# Reading a nanobody interface on a tRNA deaminase

Let's begin with a lysine. It sits on a helix of our target, the tRNA-specific adenosine deaminase from Fibrobacterota, and our starting nanobody hydrogen-bonds to it through the backbone of its CDR3 loop.

Here is the target: MKDEEMNKAKQPKAATSNLKASETSDLTAHTLEDERFMRMALREAEKAFDEKEIPIGCVIVKDGVVIGKGHNQIEMLKDATAHAEILSIGTAASSLENWRLDGCTLYVTLEPCPMCAGAILNSRISRVVYGSPDTRFGGCGTTIDVISNNALKREVEVVGGLLADECLGLLKAFFQKMRLEKGDSGNKGIS

And here is the starting binder: ELQLVESGGGLVQAGGSLTVSCAASGFTFSTVAMHWSRQAPGKERELVATILYSGRTIYADTVKGRFTISRDNAKNTLYLQMNSLKPEDTAMYYCARDRRNLYGELYWGQGTQVTVSG

Predicted structure:
Amino acid sequence: MKDEEMNKAKQPKAATSNLKASETSDLTAHTLEDERFMRMALREAEKAFDEKEIPIGCVIVKDGVVIGKGHNQIEMLKDATAHAEILSIGTAASSLENWRLDGCTLYVTLEPCPMCAGAILNSRISRVVYGSPDTRFGGCGTTIDVISNNALKREVEVVGGLLADECLGLLKAFFQKMRLEKGDSGNKGIS
Amino acid sequence: ELQLVESGGGLVQAGGSLTVSCAASGFTFSTVAMHWSRQAPGKERELVATILYSGRTIYADTVKGRFTISRDNAKNTLYLQMNSLKPEDTAMYYCARDRRNLYGELYWGQGTQVTVSG
């Protein structure tokens, strides 16, 4: 697995901006209720961890009620598309007996990939809140932006970075655990 | 400014116990995954233990059952309690934290030496 670029990139910063509360992507752009639902998504991610799946979790909320949830199950289902978001969208649609998820907010512990960002558009989800940015394959702004200026002309609010440290730590711990189980614990130098 | 300062290392007899600690500053300690790594002379650095925001812990097989990682979020301090020490545990012990990049390198300090004799 490739890490960040050779030796440099010091930029441990994703720090929250010191700008006014009206600025997008700072902590004041989301509510205490958002934090509660992201913690529920994080609990789904912990289930994936225990199942030896990449620990990504998702919940979908409408009118303050969780109507769908899921976690990564690629290995369990033998399905490369069985991402937390895809499974949660299916569950939410079943709960509403409707494929249209207008007015719903999707909470996910890792930035949706391009596939899942497209599924979010197709399902008409109104708002996406994610934890850790995905510098490898993030489809909501980090590597590619499927959501903004999309061809379907859908308005989707995107908020990133909520509980990012917790979400990131769980993911990195999973990959470190897999490396230890293979007997390879190589480290990199001090940055 | 991010700082990780290890302390508590020393000389201990085989079968003994020792606790090393790491004082952390310059970041929000309670939310970040923290680690202990070690490097023995002539060997590569290896991950020894990890503790997450939730208290979930992960240990290398070589120390499982003998070492305990813990954190005190009020004091921004990480600990490693080492019991039943063996000469092969002799190493420089490093405190480390995750970088805010999913694939980035860890940040770590200068280390504290643990030497197990006998």
């Amino acid at each position: 697995m490739k890490d960040e670029e050779m030796n440099k990139a010091k930029q441990p910063k994703a720090a929250t901006s010191n700008l006014k509360a009206s600025e997008t992507s700072d902590l004041t752009a989301h509510t205490l209720e958002d934090e509660r639902f992201m913690r529920m998504a994080l609990r789904e991610a912990e289930k994936a961890f225990d199942e030896k799946e990449i620990p990504i979790g998702c919940v979908i909320v409408k009118d303050g009620v969780v109507i769908g949830k899921g976690h990564n199950q690629i290995e369990m289902l033998k399905d490369a598309t069985a991402h937390a978001e895809i499974l949660s969208i299916g569950t939410a649609a079943s709960s509403l007996e409707n494929w249209r998820l207008d007015g719903c907010t999707l909470y996910v512990t890792l930035e949706p990939c391009p596939m899942c960002a497209g599924a979010i558009l197709n399902s008409r989800i109104s708002r996406v809140v994610y934890g850790s940015p995905d510098t490898r394959f993030g489809g909501c702004g980090t590597t590619i932006d499927v959501i903004s200026n999309n061809a379907l002309k859908r308005e989707v609010e995107v908020v990133g970075g909520l509980l990012a440290d917790e979400c990131l730590g769980l993911l990195k711990a999973f990959f470190q655990k897999m490396r230890l189980e293979k007997g390879d614990s190589g480290n990199k130098g001090i940055s | 400014e991010l700082q990780l300062v290890e302390s508590g290392g020393g000389l201990v007899q085989a079968g003994g116990s020792l606790t090393v600690s790491c004082a952390a500053s310059g970041f929000t300690f309670s939310t970040v995954a923290m680690h202990w790594s070690r490097q023995a002379p002539g060997k590569e650095r290896e991950l020894v233990a990890t503790i997450l925001y939730s208290g979930r812990t992960i240990y290398a097989d070589t120390v499982k059952g003998r070492f305990t990682i813990s954190r005190d979020n009020a004091k921004n301090t990480l600990y490693l309690q080492m019991n039943s020490l063996k000469p092969e545990d002799t190493a420089m012990y490093y405190c480390a934290r995750d970088r805010r990049n999913l694939y980035g390198e860890l940040y770590w300090g200068q280390g504290t030496q643990v030497t197990v004799s006998g």

Every structure and binding outcome you will meet is computed, and none is measured. Numbering runs sequentially along each chain, without an antibody scheme.

Our lysine is target K172. Around it, CDR3 reaches target L168, L171 and R136. CDR1 meets the target's acidic D165 and E166, while CDR2 spans from this helix to another, carrying target E46, F49 and D50. Each design mutates the best binder so far, which we'll call the baseline.

## 1. L106T

Bearing the L106T mutation, the binder is predicted to bind less strongly. Its L106, in CDR3, has no steady contact with the target, yet with threonine the complex cannot be placed reliably. The contacts don't explain this, though a larger hydrophobic side chain may support the loop. We keep leucine.

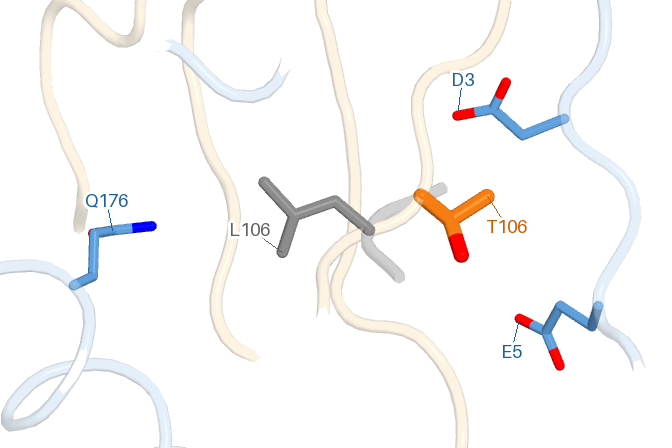
L106T is shown with target D3, E5 and Q176, with the old side chain gray, the new one orange and target residues blue. In every panel, a dashed line is a polar contact in that particular model; the discussion ignores those that don't recur across predictions.

## 2. Y53N

If we apply Y53N, predicted binding drops sharply. In CDR2, Y53 lies against target L42 and E166 and hydrogen-bonds to target E46, linking both helices. The mutant has no dependable pose. Asparagine can hydrogen-bond too, but probably lacks the reach and broad surface to span that gap. Tyrosine stays.

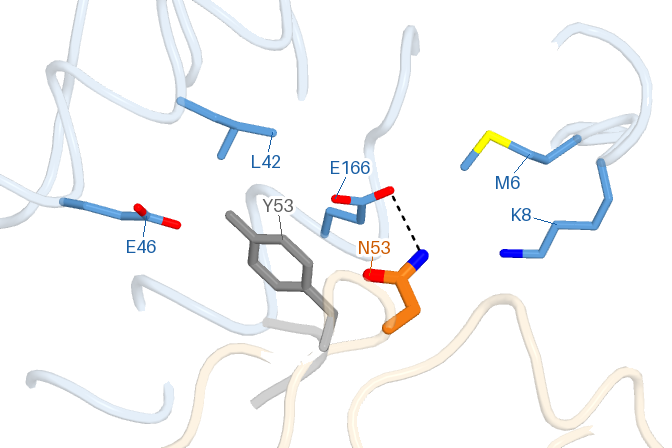
Y53N is shown with target residues including L42, E46 and E166.

## 3. R99E/R100Y

Against the baseline, R99E/R100Y ranks lower for predicted binding. In CDR3, R99 only grazes target L168 and K172, while R100 forms a salt bridge with target D165. The new contacts are uncertain. Removing positive charges and adding a negative one near an acidic patch may be unfavorable, but we can't separate the mutations. Neither is kept.

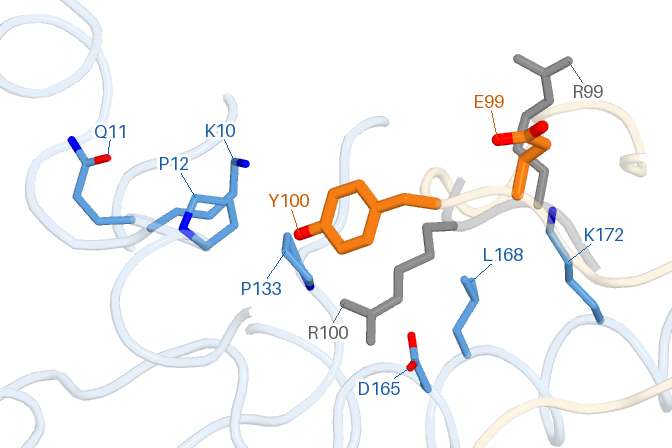
R99E/R100Y is shown with target residues including D165, L168 and K172.

## 4. T31I/R99P

Carrying T31I/R99P, the binder is expected to bind far less strongly. T31, in CDR1, hydrogen-bonds to target D165 and rests against E166, whereas binder R99 makes only glancing contact. No convincing arrangement emerges for the mutant. Isoleucine lacks threonine's hydroxyl, and proline could distort CDR3; either might be responsible. The baseline stands.

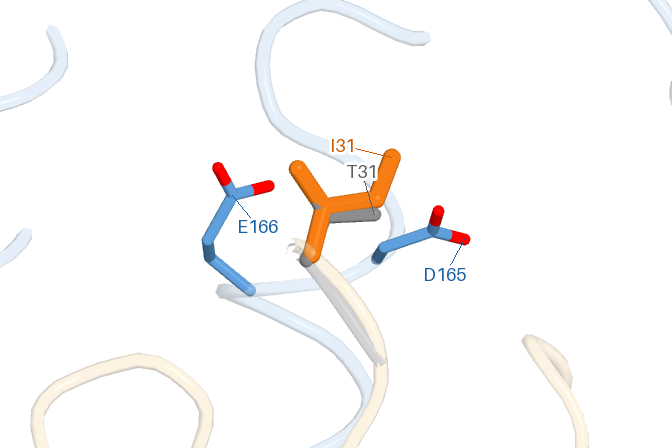
T31I is shown with target D165 and E166, with the variant laid onto the earlier design's pose.

## 5. I58P

If I58P goes in, computed binding falls steeply. I58, in CDR2, presses against target A173 and K177, and with proline the binder finds no trustworthy placement. Isoleucine suits an alanine methyl group and a lysine's hydrocarbon stem. Proline probably gives up that fit and may disturb the backbone as well, so we leave it behind.

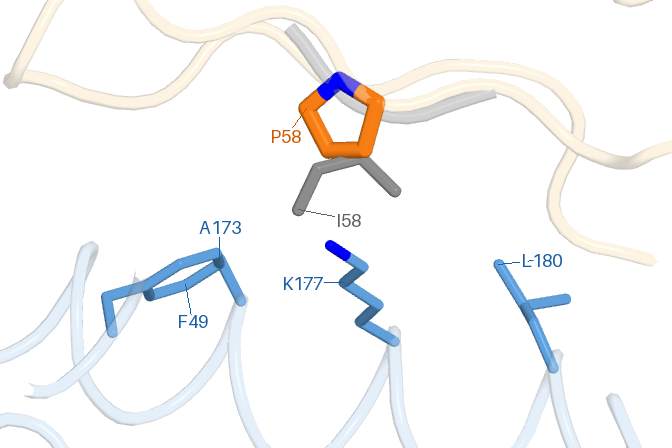
I58P is overlaid on the earlier design's pose, with target F49, A173, K177 and L180.

## 6. N101D

Compared with the baseline, N101D ranks higher for predicted binding. This CDR3 position keeps its backbone hydrogen bond to target K172, and aspartate adds a hydrogen bond to T135 in a target loop. Binder D98 also gains contact with target L168.

Aspartate is about the size of asparagine, but its charged carboxylate is a stronger hydrogen-bond acceptor, which plausibly helps tie CDR3 to that loop. We carry N101D forward.

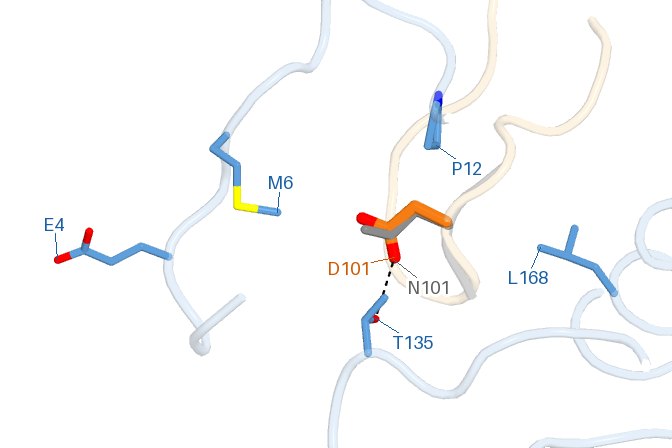
N101D is shown with target residues including T135 and L168.

## 7. L52I/L106F

With L52I/L106F, the binder is predicted to bind more strongly. In CDR2, L52 touches target L170 and A173, while I52 retains only L170. In CDR3, L106 brushes target K172, and F106 brushes target Q176 instead. The pose shifts, and binder D98 loses its contact with target L168.

These contacts offer no clear reason for the gain, and neither mutation can take sole credit. Both join the baseline.

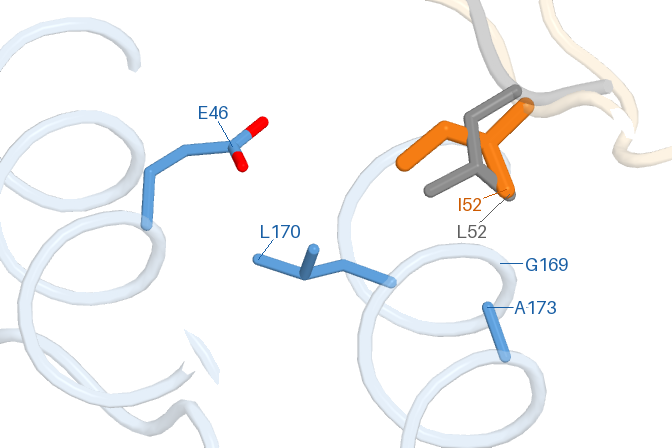
L52I is shown with target E46, G169, L170 and A173.

## 8. I52Y/Y53E

If we introduce I52Y/Y53E, modelled binding goes down a long way. Binder I52 sits against target L170, and binder Y53 engages target L42, E46 and E166. The mutant's placement is unresolved. Tyrosine may crowd position 52, while glutamate at 53 removes the ring and would bring negative charge toward acidic neighbors. We keep neither.

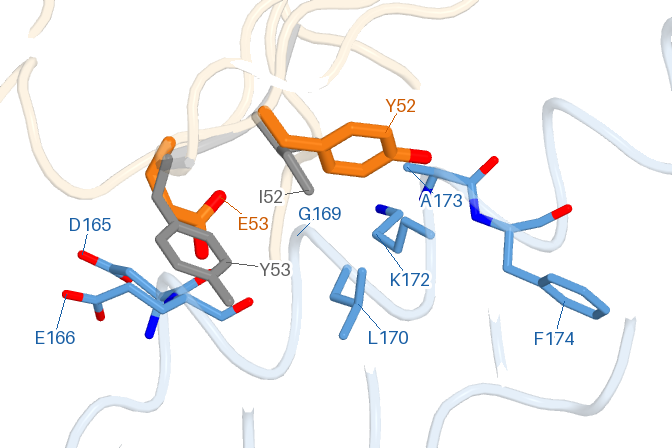
I52Y/Y53E is overlaid on the earlier design's pose, with target residues including E166, L170 and A173.

## 9. R56N/L102F

Set beside the baseline, R56N/L102F ranks far lower for predicted binding. R56, in CDR2, forms salt bridges with target E46 and D50 and leans on F49. L102, in CDR3, nestles among target L168, L171 and F175.

Without a reliable mutant pose, we can only infer the cause. Asparagine lacks arginine's charge and length, and phenylalanine may be too bulky for leucine's place. Both are dropped.

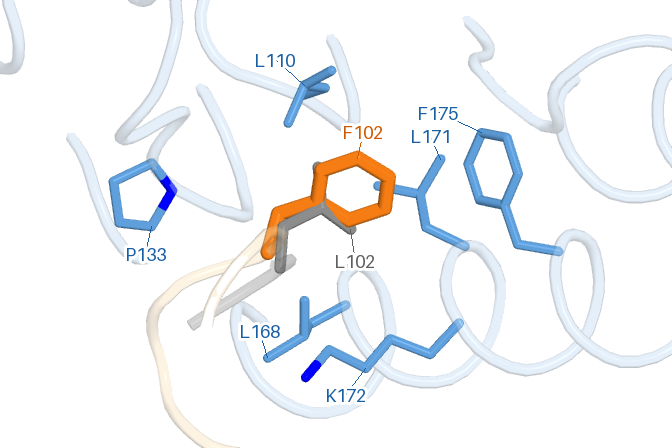
L102F is shown with target residues including L168, L171 and F175.

## 10. V32I/L102I

Bearing V32I/L102I, the binder has about the same predicted binding strength. The pose moves, but I32 in CDR1 still touches target D165, and I102 in CDR3 still meets target L168, L171 and F175. Similar aliphatic side chains seem to do similar jobs here, although opposing effects could be cancelling. The baseline keeps V32 and L102.

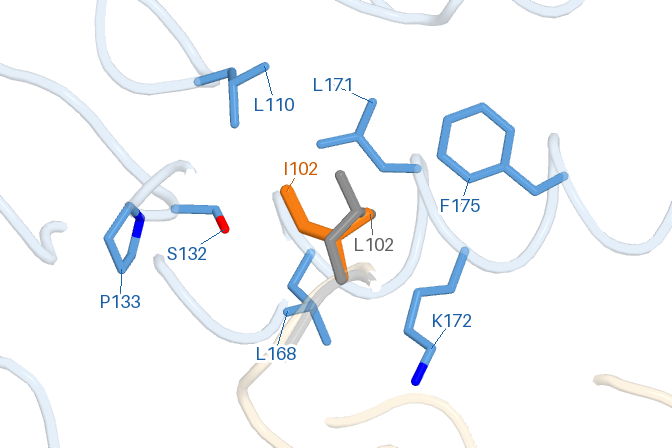
L102I is shown with target residues including L168, L171 and F175, with the old binder laid onto the new pose.

## 11. R99N

If we apply R99N, predicted binding goes up. Both the old and new CDR3 side chains merely skim target L168 and K172, so the contacts leave this unexplained. Perhaps a smaller, neutral residue sits more comfortably near the target's lysine than a long, positive one. N99 enters the baseline.

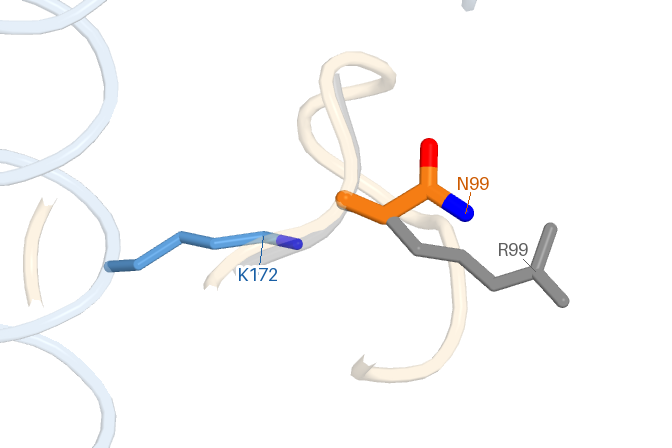
R99N is shown with target K172.

## 12. S54I/R56Y

Benchmarked against the baseline, S54I/R56Y ranks much lower for computed binding. In CDR2, S54 hydrogen-bonds to target E46, and binder R56 pairs with target E46 and D50 while touching F49. The mutant yields no credible pose. Isoleucine removes a hydroxyl and tyrosine removes a charge, probably leaving the acidic patch short of partners. We retain S54 and R56.

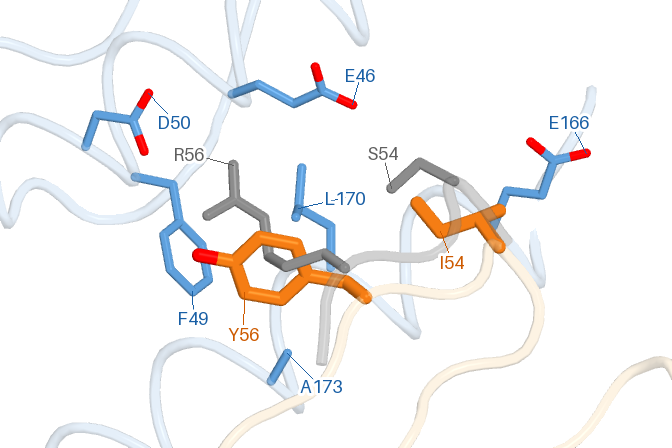
S54I/R56Y is shown with target residues including E46, F49 and D50.

## 13. N99S/R100S

Carrying N99S/R100S, the binder is expected to bind more strongly. In CDR3, S99 grazes target L168 and K172, just as N99 does. Notice that binder R100, salt-bridged at the start, only brushes target D165 and L168 in this baseline. Its replacement keeps just the light touch on L168, and the pose shifts.

No new contact at either position accounts for the gain; small side chains may let the loop settle better. Both serines go forward.

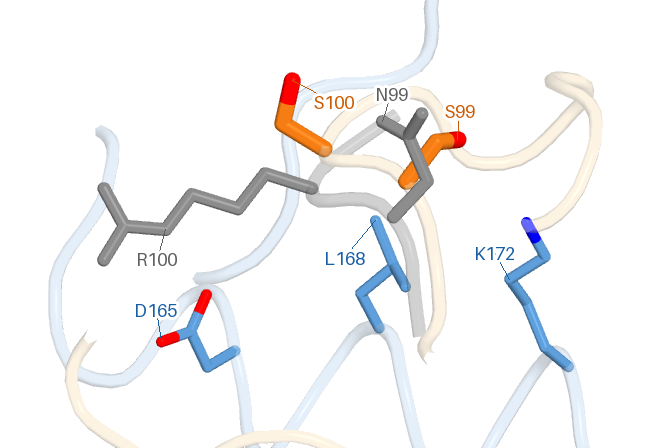
N99S/R100S is shown with target D165, L168 and K172.

## 14. D101Y/Y103T

If D101Y/Y103T is applied, predicted binding falls markedly. In CDR3, Y101 still touches target T135 and keeps the backbone bond to target K172, but loses aspartate's hydrogen bond to T135. Binder Y103 hydrogen-bonds to target D134 and lies across D134, T135, R136 and I190. Threonine instead hydrogen-bonds to target T135 and rests against R136.

The pose also shifts, and binder D98 loses target L168, a contact the baseline has regained. Poorer coverage of the target's loops is a likely cause, though we can't apportion it between the mutations. Neither is retained.

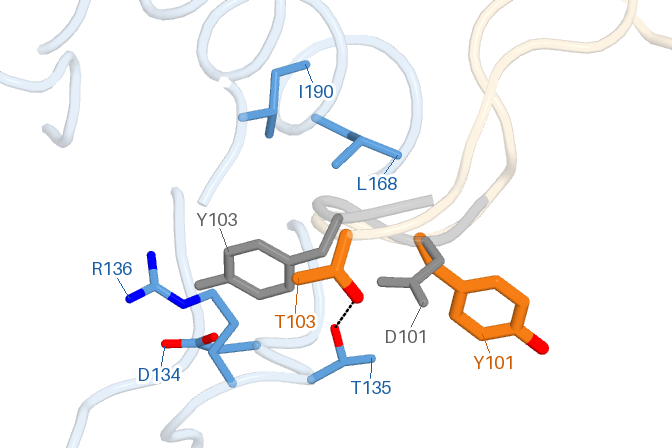
D101Y/Y103T is shown with target D134, T135, R136, L168 and I190.

## 15. R56M/D98Y

Relative to the baseline, R56M/D98Y ranks far lower for predicted binding. In CDR2, methionine preserves arginine's contact with target F49 but loses the salt bridges to E46 and D50. In CDR3, Y98 keeps target K172 but loses L168.

As the pose moves, binder L102 gains a backbone hydrogen bond to target K172, and binder S54 loses its bond to target E46. Hydrophobic contact alone seems insufficient at position 56, although D98Y may share the blame. The baseline holds.

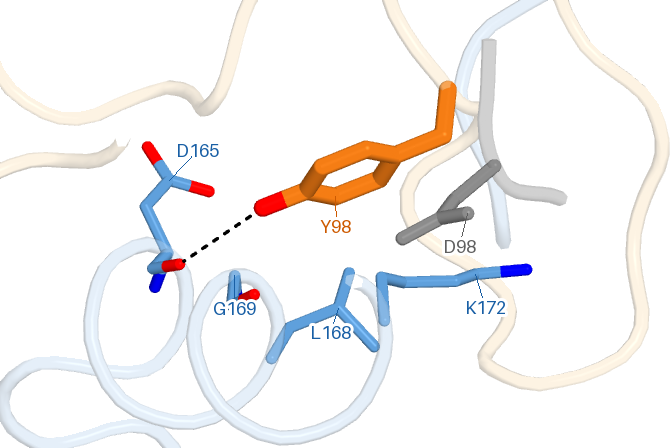
D98Y is shown with target D165, L168, G169 and K172.

## What this target wants

The best of the series is design 13, which differs from the start by L52I/R99S/R100S/N101D/L106F. It ranks far above the start for predicted binding, and its interface is modelled with confidence.

Here is its sequence: ELQLVESGGGLVQAGGSLTVSCAASGFTFSTVAMHWSRQAPGKERELVATIIYSGRTIYADTVKGRFTISRDNAKNTLYLQMNSLKPEDTAMYYCARDSSDLYGEFYWGQGTQVTVSG

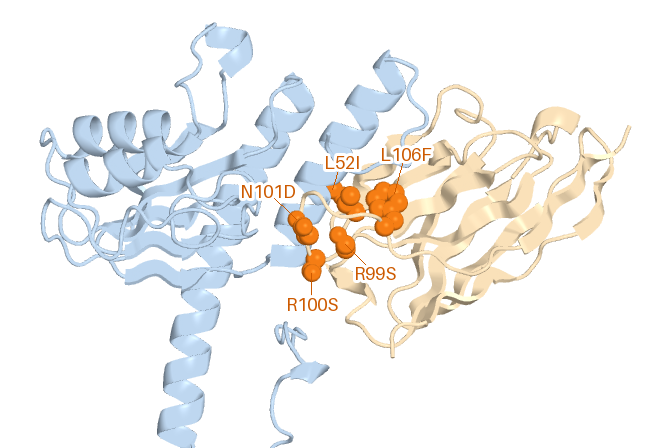
The whole final complex is shown with the target pale blue, the binder pale orange and the side chains that differ from the start as orange spheres.

In CDR2, the predictions favor partners for target E46 and D50: an aromatic hydrogen-bond donor at binder position 53, a small hydroxyl at 54 and a long, positive side chain at 56. Aliphatic I52 and I58 cover target L170, A173 and K177. In CDR1, T31 offers a hydroxyl to target D165, with aliphatic V32 alongside.

In CDR3, they favor backbone bonds from positions 101 and 104 to our opening lysine, target K172, with binder D98 resting against it. They also favor aspartate at 101 for target T135, an aliphatic residue at 102 for target L168 and L171, and tyrosine at 103 across the target's loops. Small, neutral, polar residues suit binder positions 99 and 100, and a large hydrophobic one seems to suit 106. Framework S37, R45 and L47 meet the target's tail around N187, though no design tests them.

Finally, remembering that many mutations come in pairs, the predictions favor avoiding proline at binder positions 58 and 99, loss of the rings at 53 and 103, and loss of the positive charge at 56.